# Shaping a minibinder for an SRPBCC domain surface

How can a small protein cover oily, aromatic side chains while also satisfying the polar groups among them? That is the problem posed by this site on an SRPBCC domain-containing protein from the Bacteroidota/Chlorobiota group, where tryptophans and phenylalanines lie close to histidines, glutamines and acidic residues.

Target sequence: MADINHRITIKASAKKIYELIATKEGIQKWLTKEDGWKIKGKENLGDTLLFYFGENHHEMRVSKLETNKEVKWDCTVGHPEWIGTSVTFIIESKGDENILHFAHKGWTKQTNFFKQCNQVWEGSLIDIKNVVEAK

Starting minibinder, 71 residues long: NEYEVFMEYRRLSFKARSAAYKLKNGEVTRDDLRDLIEQLKVAVPDLKGVKLYDLAEKAKKYIKLVKEVLQ

All structures and effects on binding here come from a prediction model, so they are plausible estimates and not measurements. Each step mutates the template, meaning the best design up to that point. At the outset, the binder meets the target almost entirely through its first helix.

## Along the first helix

What happens with arginine in place of the binder's Glu8? Predicted affinity decreases sharply. Glu8 hydrogen-bonds to the target's Gln116, whereas the arginine variant cannot be placed on the target with any confidence. The longer, oppositely charged side chain may be unable to stand in for that bond, but without a reliable structure this is conjecture.

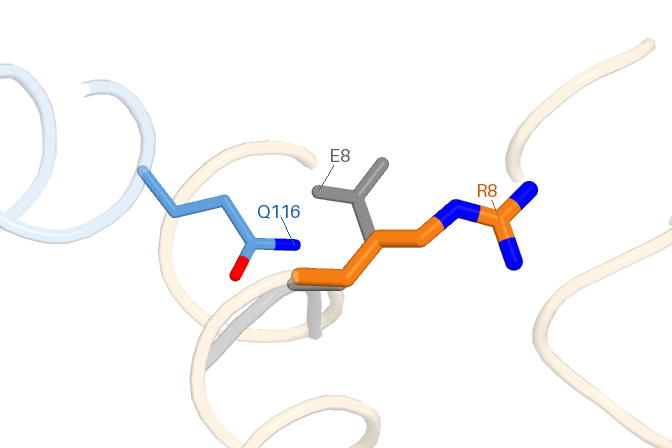
Arginine in place of Glu8, overlaid on the template's pose near Gln116, with the old side chain gray, the new one orange and target residues blue. Throughout, dashed lines are the polar contacts of just the one model drawn; only those that persist from model to model count as bonds in the text.

How does the binder fare with lysine in place of Tyr9? Predicted affinity is essentially unchanged, and the template stays. Tyr9 hydrogen-bonds to the backbone of the target's Glu34, while lysine only grazes the neighboring Asp35. The binder's Lys58 picks up the Glu34 bond and takes over a salt bridge to Asp35 from its Arg10, which may even out the exchange.

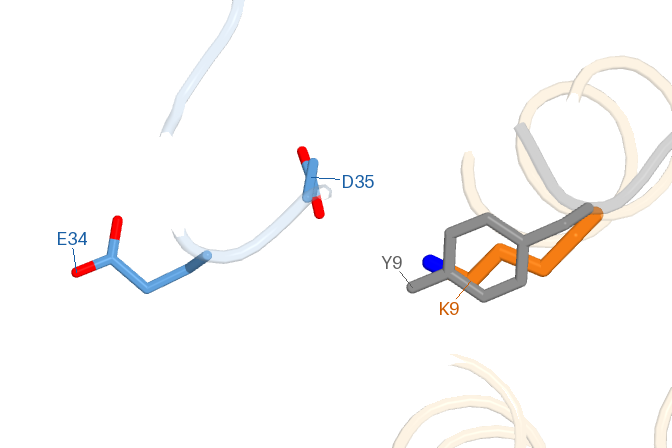
Lysine in place of Tyr9, with the target's Glu34 and Asp35.

What does histidine in place of the binder's Phe14 do? Predicted affinity increases, and this variant becomes the template. Phenylalanine rests against Gly123 in a target helix. Histidine keeps that contact, adds Val120 and hydrogen-bonds to Asp127, so a ring with polar nitrogens seems well suited to a flat patch ending in a carboxylate. Partners also shift at the target's Asp35, which loses the binder's Arg10 and gains its Tyr9 and Arg17.

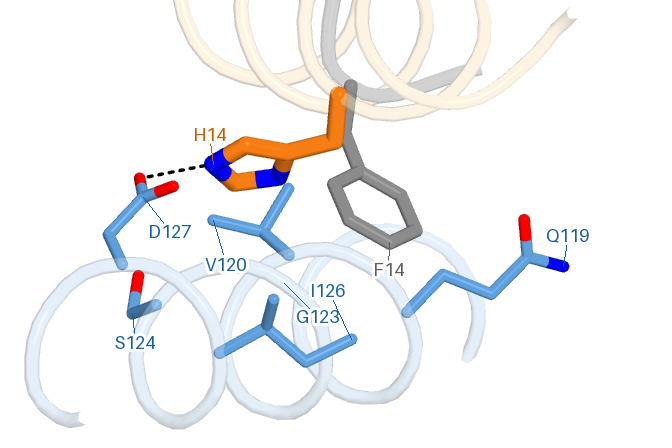
Histidine in place of Phe14, with target residues including Val120, Gly123 and Asp127.

## The aromatic pocket and its rim

What comes of phenylalanine in place of the binder's Met7? The calculation has no real preference, so methionine stays. Met7 sits in a largely hydrophobic pocket lined by the target's Trp82, Phe113, Cys117 and Val120. The ring touches these and also reaches Phe53, His58 and Gln116, yet the broader contact brings no predicted gain in this template.

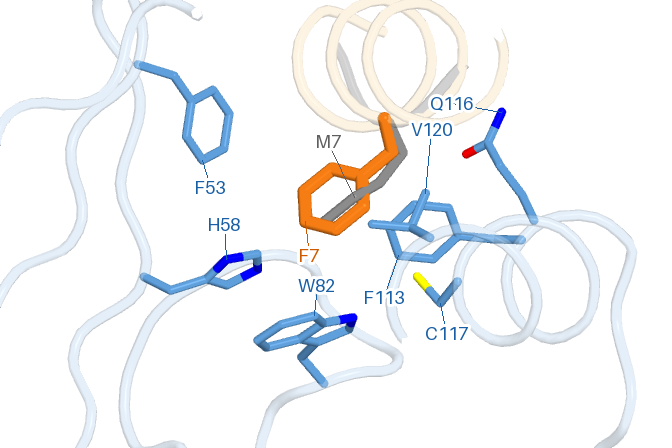
Phenylalanine in place of Met7, among the target's Phe53, His58, Trp82, Phe113, Gln116, Cys117 and Val120.

What is the effect of proline in place of Glu2, at the start of the binder's first helix? It is disfavored by the calculation. Both residues lie against the target's Asn56, although the binder's Tyr9 loses its hydrogen bond to Asp35 in the variant. Proline's rigid backbone or the missing charge might matter, but the local contacts offer no clear explanation.

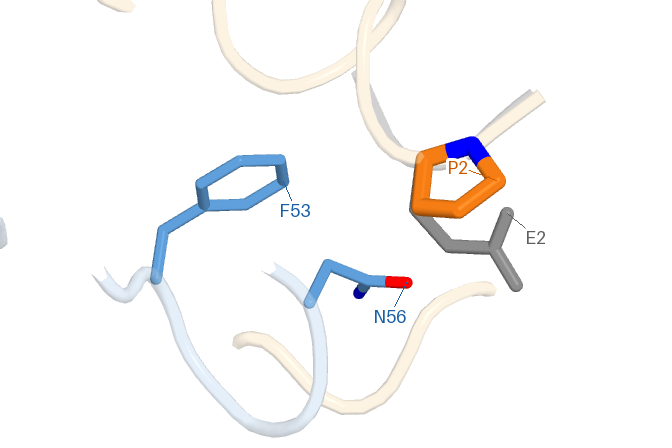
Proline in place of Glu2, near the target's Phe53 and Asn56.

Where does methionine in place of the binder's Arg10 lead? To a large decrease in predicted affinity. Arginine lies along the target's Trp37 and Val120 and hydrogen-bonds to Ser124, while methionine retains only Val120. The binder's Tyr9 also leaves the target's Asp35, and its Glu4 no longer rests against His79, suggesting that the helix sits less snugly in this variant.

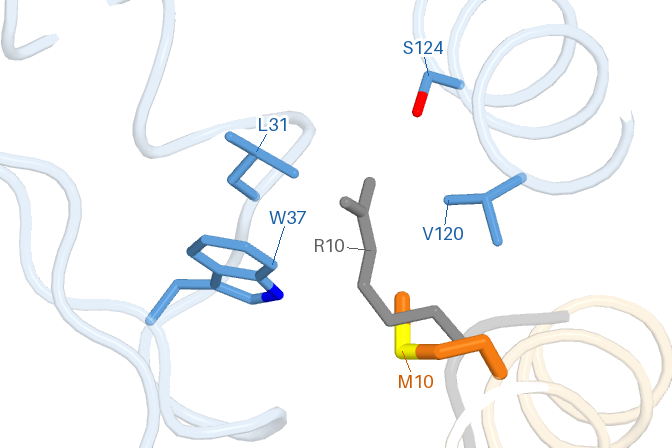
Methionine in place of Arg10, with the target's Leu31, Trp37, Val120 and Ser124.

And what about phenylalanine in place of Met7 together with methionine in place of Arg10? The pair is favored by the calculation, and both mutations enter the template. Phe7 again spans the target's pocket from Phe53 and His58 to Phe113 and Val120. Met10 forgoes arginine's bond to Ser124, but this time it lies against Asp35 and Trp37 as well as Val120.

Alone, one mutation is neutral and the other very costly, so the gain belongs to the combination. The two positions are about a helical turn apart, and the ring may seat the helix so that methionine can reach the target's Trp37.

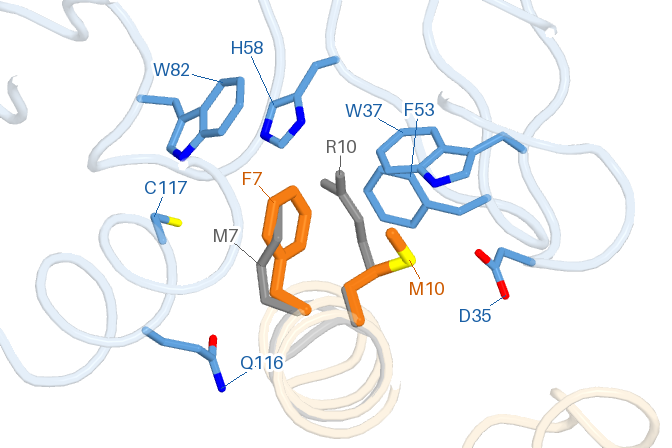
Phenylalanine in place of Met7 and methionine in place of Arg10, with target residues including Asp35, Trp37, Phe53 and Trp82.

## In and around the pocket

What changes with alanine in place of Leu55, in the binder's third helix? Predicted affinity holds about level, and leucine is kept. Leu55 leans on the target's Asp35, whereas alanine only brushes Glu34 and Asp35. The binder's Arg17 and Lys58 lose their salt bridges to Asp35, while its Phe6 gains contact there and its Phe7 reaches Trp37. This edge of the interface appears able to rearrange at little cost.

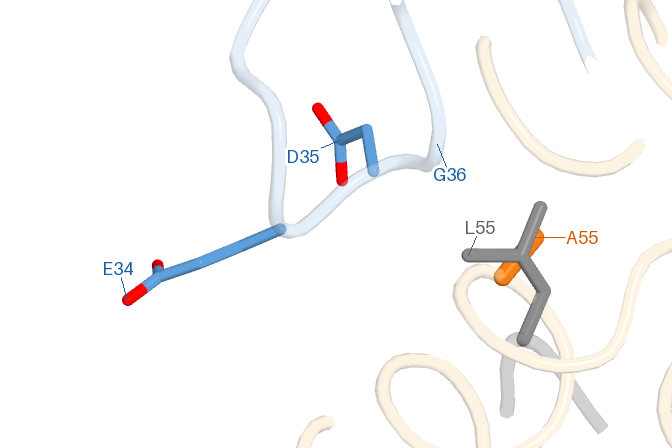
Alanine in place of Leu55, beside the target's Glu34, Asp35 and Gly36.

How does isoleucine in place of the binder's Phe7 perform? It is strongly disfavored by the calculation. Phenylalanine fills the pocket around the target's Trp82 and Phe113, but the isoleucine variant yields no dependable bound structure. Isoleucine is shorter and branches next to the backbone, so hydrophobicity without the reach and shape to match is probably not enough here.

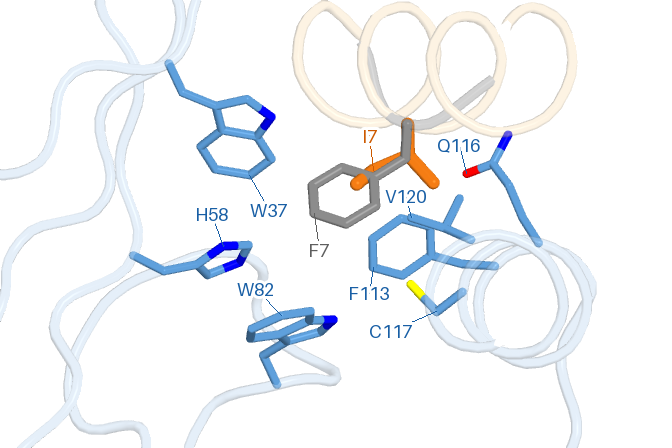
Isoleucine in place of Phe7, overlaid on the template's pose among target residues including Trp82, Phe113 and Val120.

What follows from leucine in place of the binder's Tyr3? Predicted affinity decreases steeply. Tyrosine lies against the target's Phe53, Asn56, His58, Gly78 and His79, and hydrogen-bonds to the backbone of His57. Leucine keeps Phe53 and His79 and picks up Phe113, but loses the rest. This partly polar cleft seems to call for a broad ring that can also form a hydrogen bond.

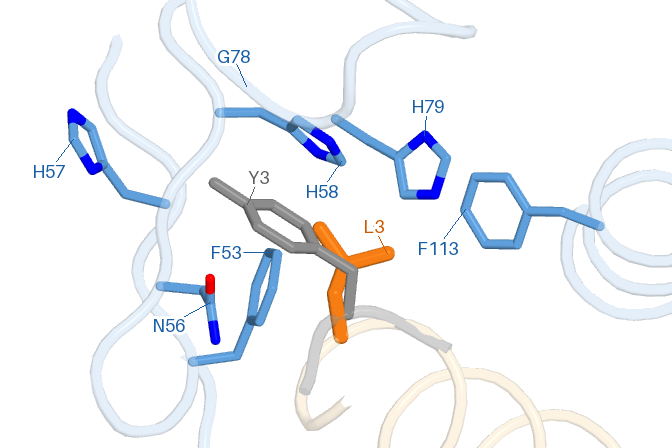
Leucine in place of Tyr3, with target residues including Phe53, Asn56, His57, His58 and His79.

## The acidic loop and the neighboring strands

What does the calculation make of arginine in place of the binder's Tyr9? The mutation is disfavored. Tyrosine now rests on the target's Asp35 and hydrogen-bonds to it. Arginine also rests there, bonding to the backbone and forming a salt bridge, but the binder's Lys58 loses its own bridge to Asp35. The new charge pair may simply displace an existing one, though that does not fully explain a net loss.

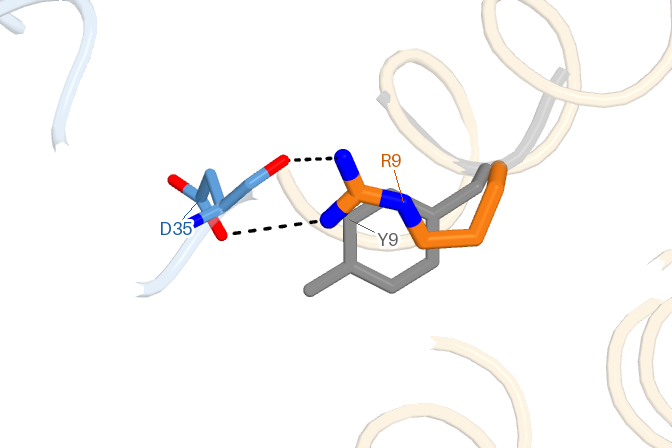
Arginine in place of Tyr9, next to the target's Asp35.

What results from methionine in place of the binder's Phe7 along with lysine in place of Tyr9? A large decrease in predicted affinity. Met7 reaches the target's Phe113, Gln116 and Val120 but not Phe53, His58, Trp82 or Cys117. Lys9 bonds to the backbone of Asp35 without tyrosine's close packing, and the binder's Leu55 and Lys58 lose their contacts with that aspartate. The mutations are not tested separately on this template, but the result echoes the earlier poor showing of Met7 alongside Met10.

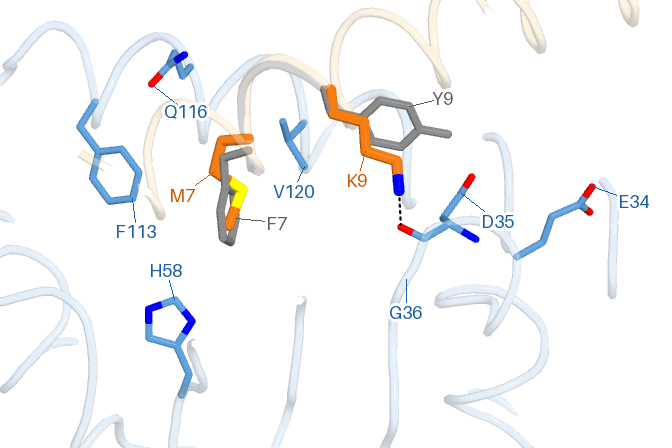
Methionine in place of Phe7 and lysine in place of Tyr9, with target residues including Asp35, His58, Phe113 and Val120.

What about methionine in place of Leu52, in a binder loop? Predicted affinity hardly moves, and the template is retained. Leucine just skims the target's Gly54, and methionine does the same to Phe53. With so little contact, one sizable hydrophobic side chain seems to serve as well as the other.

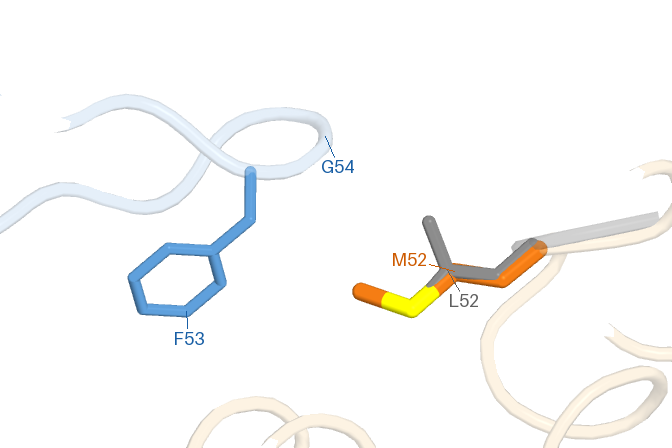
Methionine in place of Leu52, near the target's Phe53 and Gly54.

How does the binder respond to arginine in place of Lys15 plus glycine in place of Leu52? The calculation disfavors the pair heavily. The old side chains only brush the target's Gln119 and Gly54, respectively, and neither replacement has a lasting contact. Elsewhere, the binder's Tyr53 moves against the target's Gly36 and Gly54, while its Glu2 slips off Asn56 and its Glu4 loses a hydrogen bond to His79. Glycine might loosen the loop and shift the binder, but the loss cannot be assigned to either mutation alone.

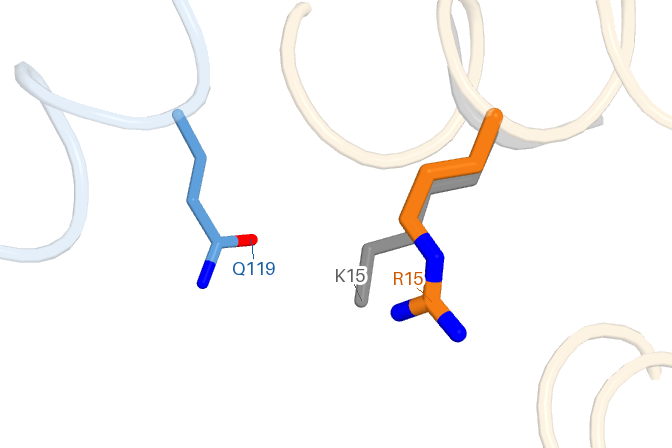
Arginine in place of Lys15, with the target's Gln119.

## From the histidine cleft to the target's helix

What happens with methionine in place of the binder's Tyr3? Predicted affinity decreases by a wide margin. Methionine keeps contact with the target's Phe53, Asn56, Gly78 and His79, but gives up His58 and the hydrogen bond to the His57 backbone. Leucine loses these same interactions, which strengthens the inference that an aliphatic chain cannot do this ring's job.

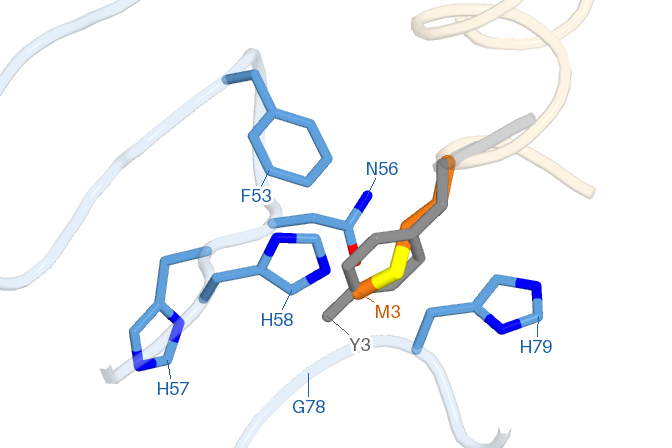
Methionine in place of Tyr3, with the target's Phe53, Asn56, His57, His58, Gly78 and His79.

What is the effect of histidine in place of the binder's Glu2 combined with tyrosine in place of Met10? Predicted affinity decreases. His2 keeps the hydrogen bond to the target's Asn56 but no longer nestles against it. Tyr10 preserves methionine's contacts and adds Leu31 and a bond to the Trp30 backbone, while the binder's Tyr9 eases away from Asp35. These contacts do not explain the decline, and either mutation could be responsible.

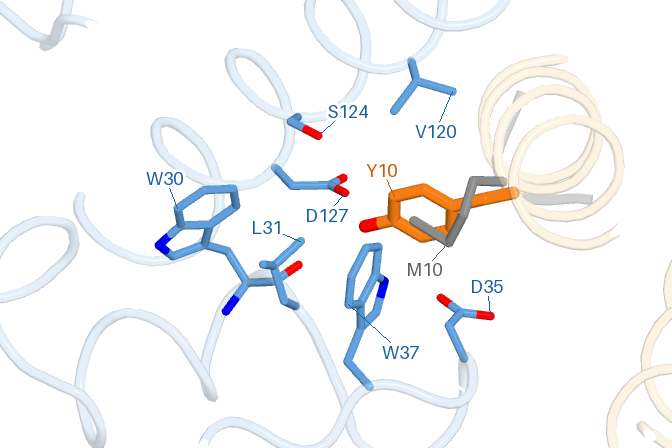
Tyrosine in place of Met10, with target residues including Trp30, Leu31, Asp35, Trp37 and Val120.

What comes of tryptophan in place of the binder's Tyr3 with valine in place of Glu4? The calculation is indifferent, so neither is carried forward. Tryptophan covers the same target residues as tyrosine, hydrogen-bonding to Asn56 instead of the His57 backbone. Valine gives up glutamate's contacts with His79 and Phe113 and keeps a backbone bond to Gln116, but also removes a negative charge near the target's Glu81. The result fits a preference for a hydrogen-bonding ring at position 3, although the two effects could be offsetting each other.

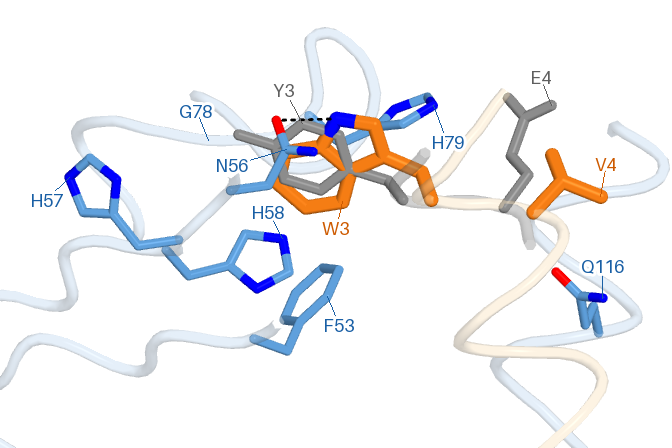
Tryptophan in place of Tyr3 and valine in place of Glu4, with target residues including Asn56, His58, His79 and Gln116.

How does arginine in place of the binder's His14 fare? It is disfavored by the calculation. Histidine lies on the target's Val120 and Gly123 and hydrogen-bonds to Asp127. Arginine stays on Gly123, bonds to Ser124 and the Val120 backbone, and forms a salt bridge with Asp127. However, the binder's Arg17 loses its bridge to Asp127, and its Lys58 loses the one to Asp35. A compact polar ring may be preferable because it can share Asp127 with Arg17.

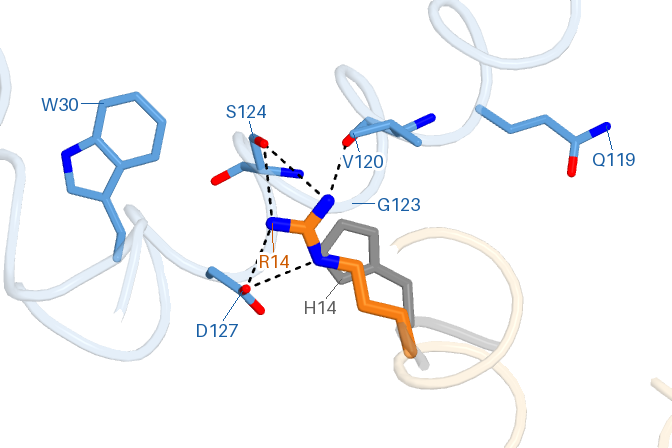
Arginine in place of His14, with target residues including Val120, Gly123, Ser124 and Asp127.

## What this target asks of a binder

The best design overall has phenylalanine in place of Met7, methionine in place of Arg10 and histidine in place of Phe14. Its interface is modelled with confidence, and the calculation favors it far above the starting design.

Final sequence: NEYEVFFEYMRLSHKARSAAYKLKNGEVTRDDLRDLIEQLKVAVPDLKGVKLYDLAEKAKKYIKLVKEVLQ

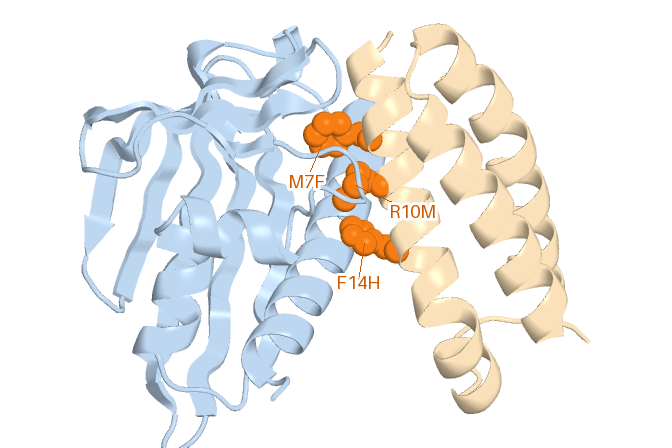
The whole final complex, with the target pale blue, the binder pale orange and the side chains that differ from the start as orange spheres.

The predictions favor an interface carried by binder positions 3, 7, 10 and 14, along one face of the first helix. Position 3 does best with a hydrogen-bonding aromatic ring in the cleft by the target's Phe53, His58 and His79: tyrosine, or possibly tryptophan, which is tested only alongside Val4. Positions 7 and 10 are favored as a pair, with phenylalanine in the target's Trp82 and Phe113 pocket and methionine against Trp37 and Val120. Position 14 prefers histidine, lying on the target's Gly123 and bonding to Asp127.

Around this core, the predictions favor keeping the binder's Glu2 by the target's Asn56, Glu8 by Gln116 and Tyr9 by Asp35. Binder positions 52 and 55 tolerate methionine and alanine, respectively.

The calculation disfavors leucine or methionine at position 3, isoleucine at 7, methionine at both 7 and 10, and proline at 2. It also weighs against arginine at 8, 9 or 14. Although this surface offers acidic partners, the new salt bridges from positions 9 and 14 come at the expense of existing ones, and predicted affinity decreases in both cases.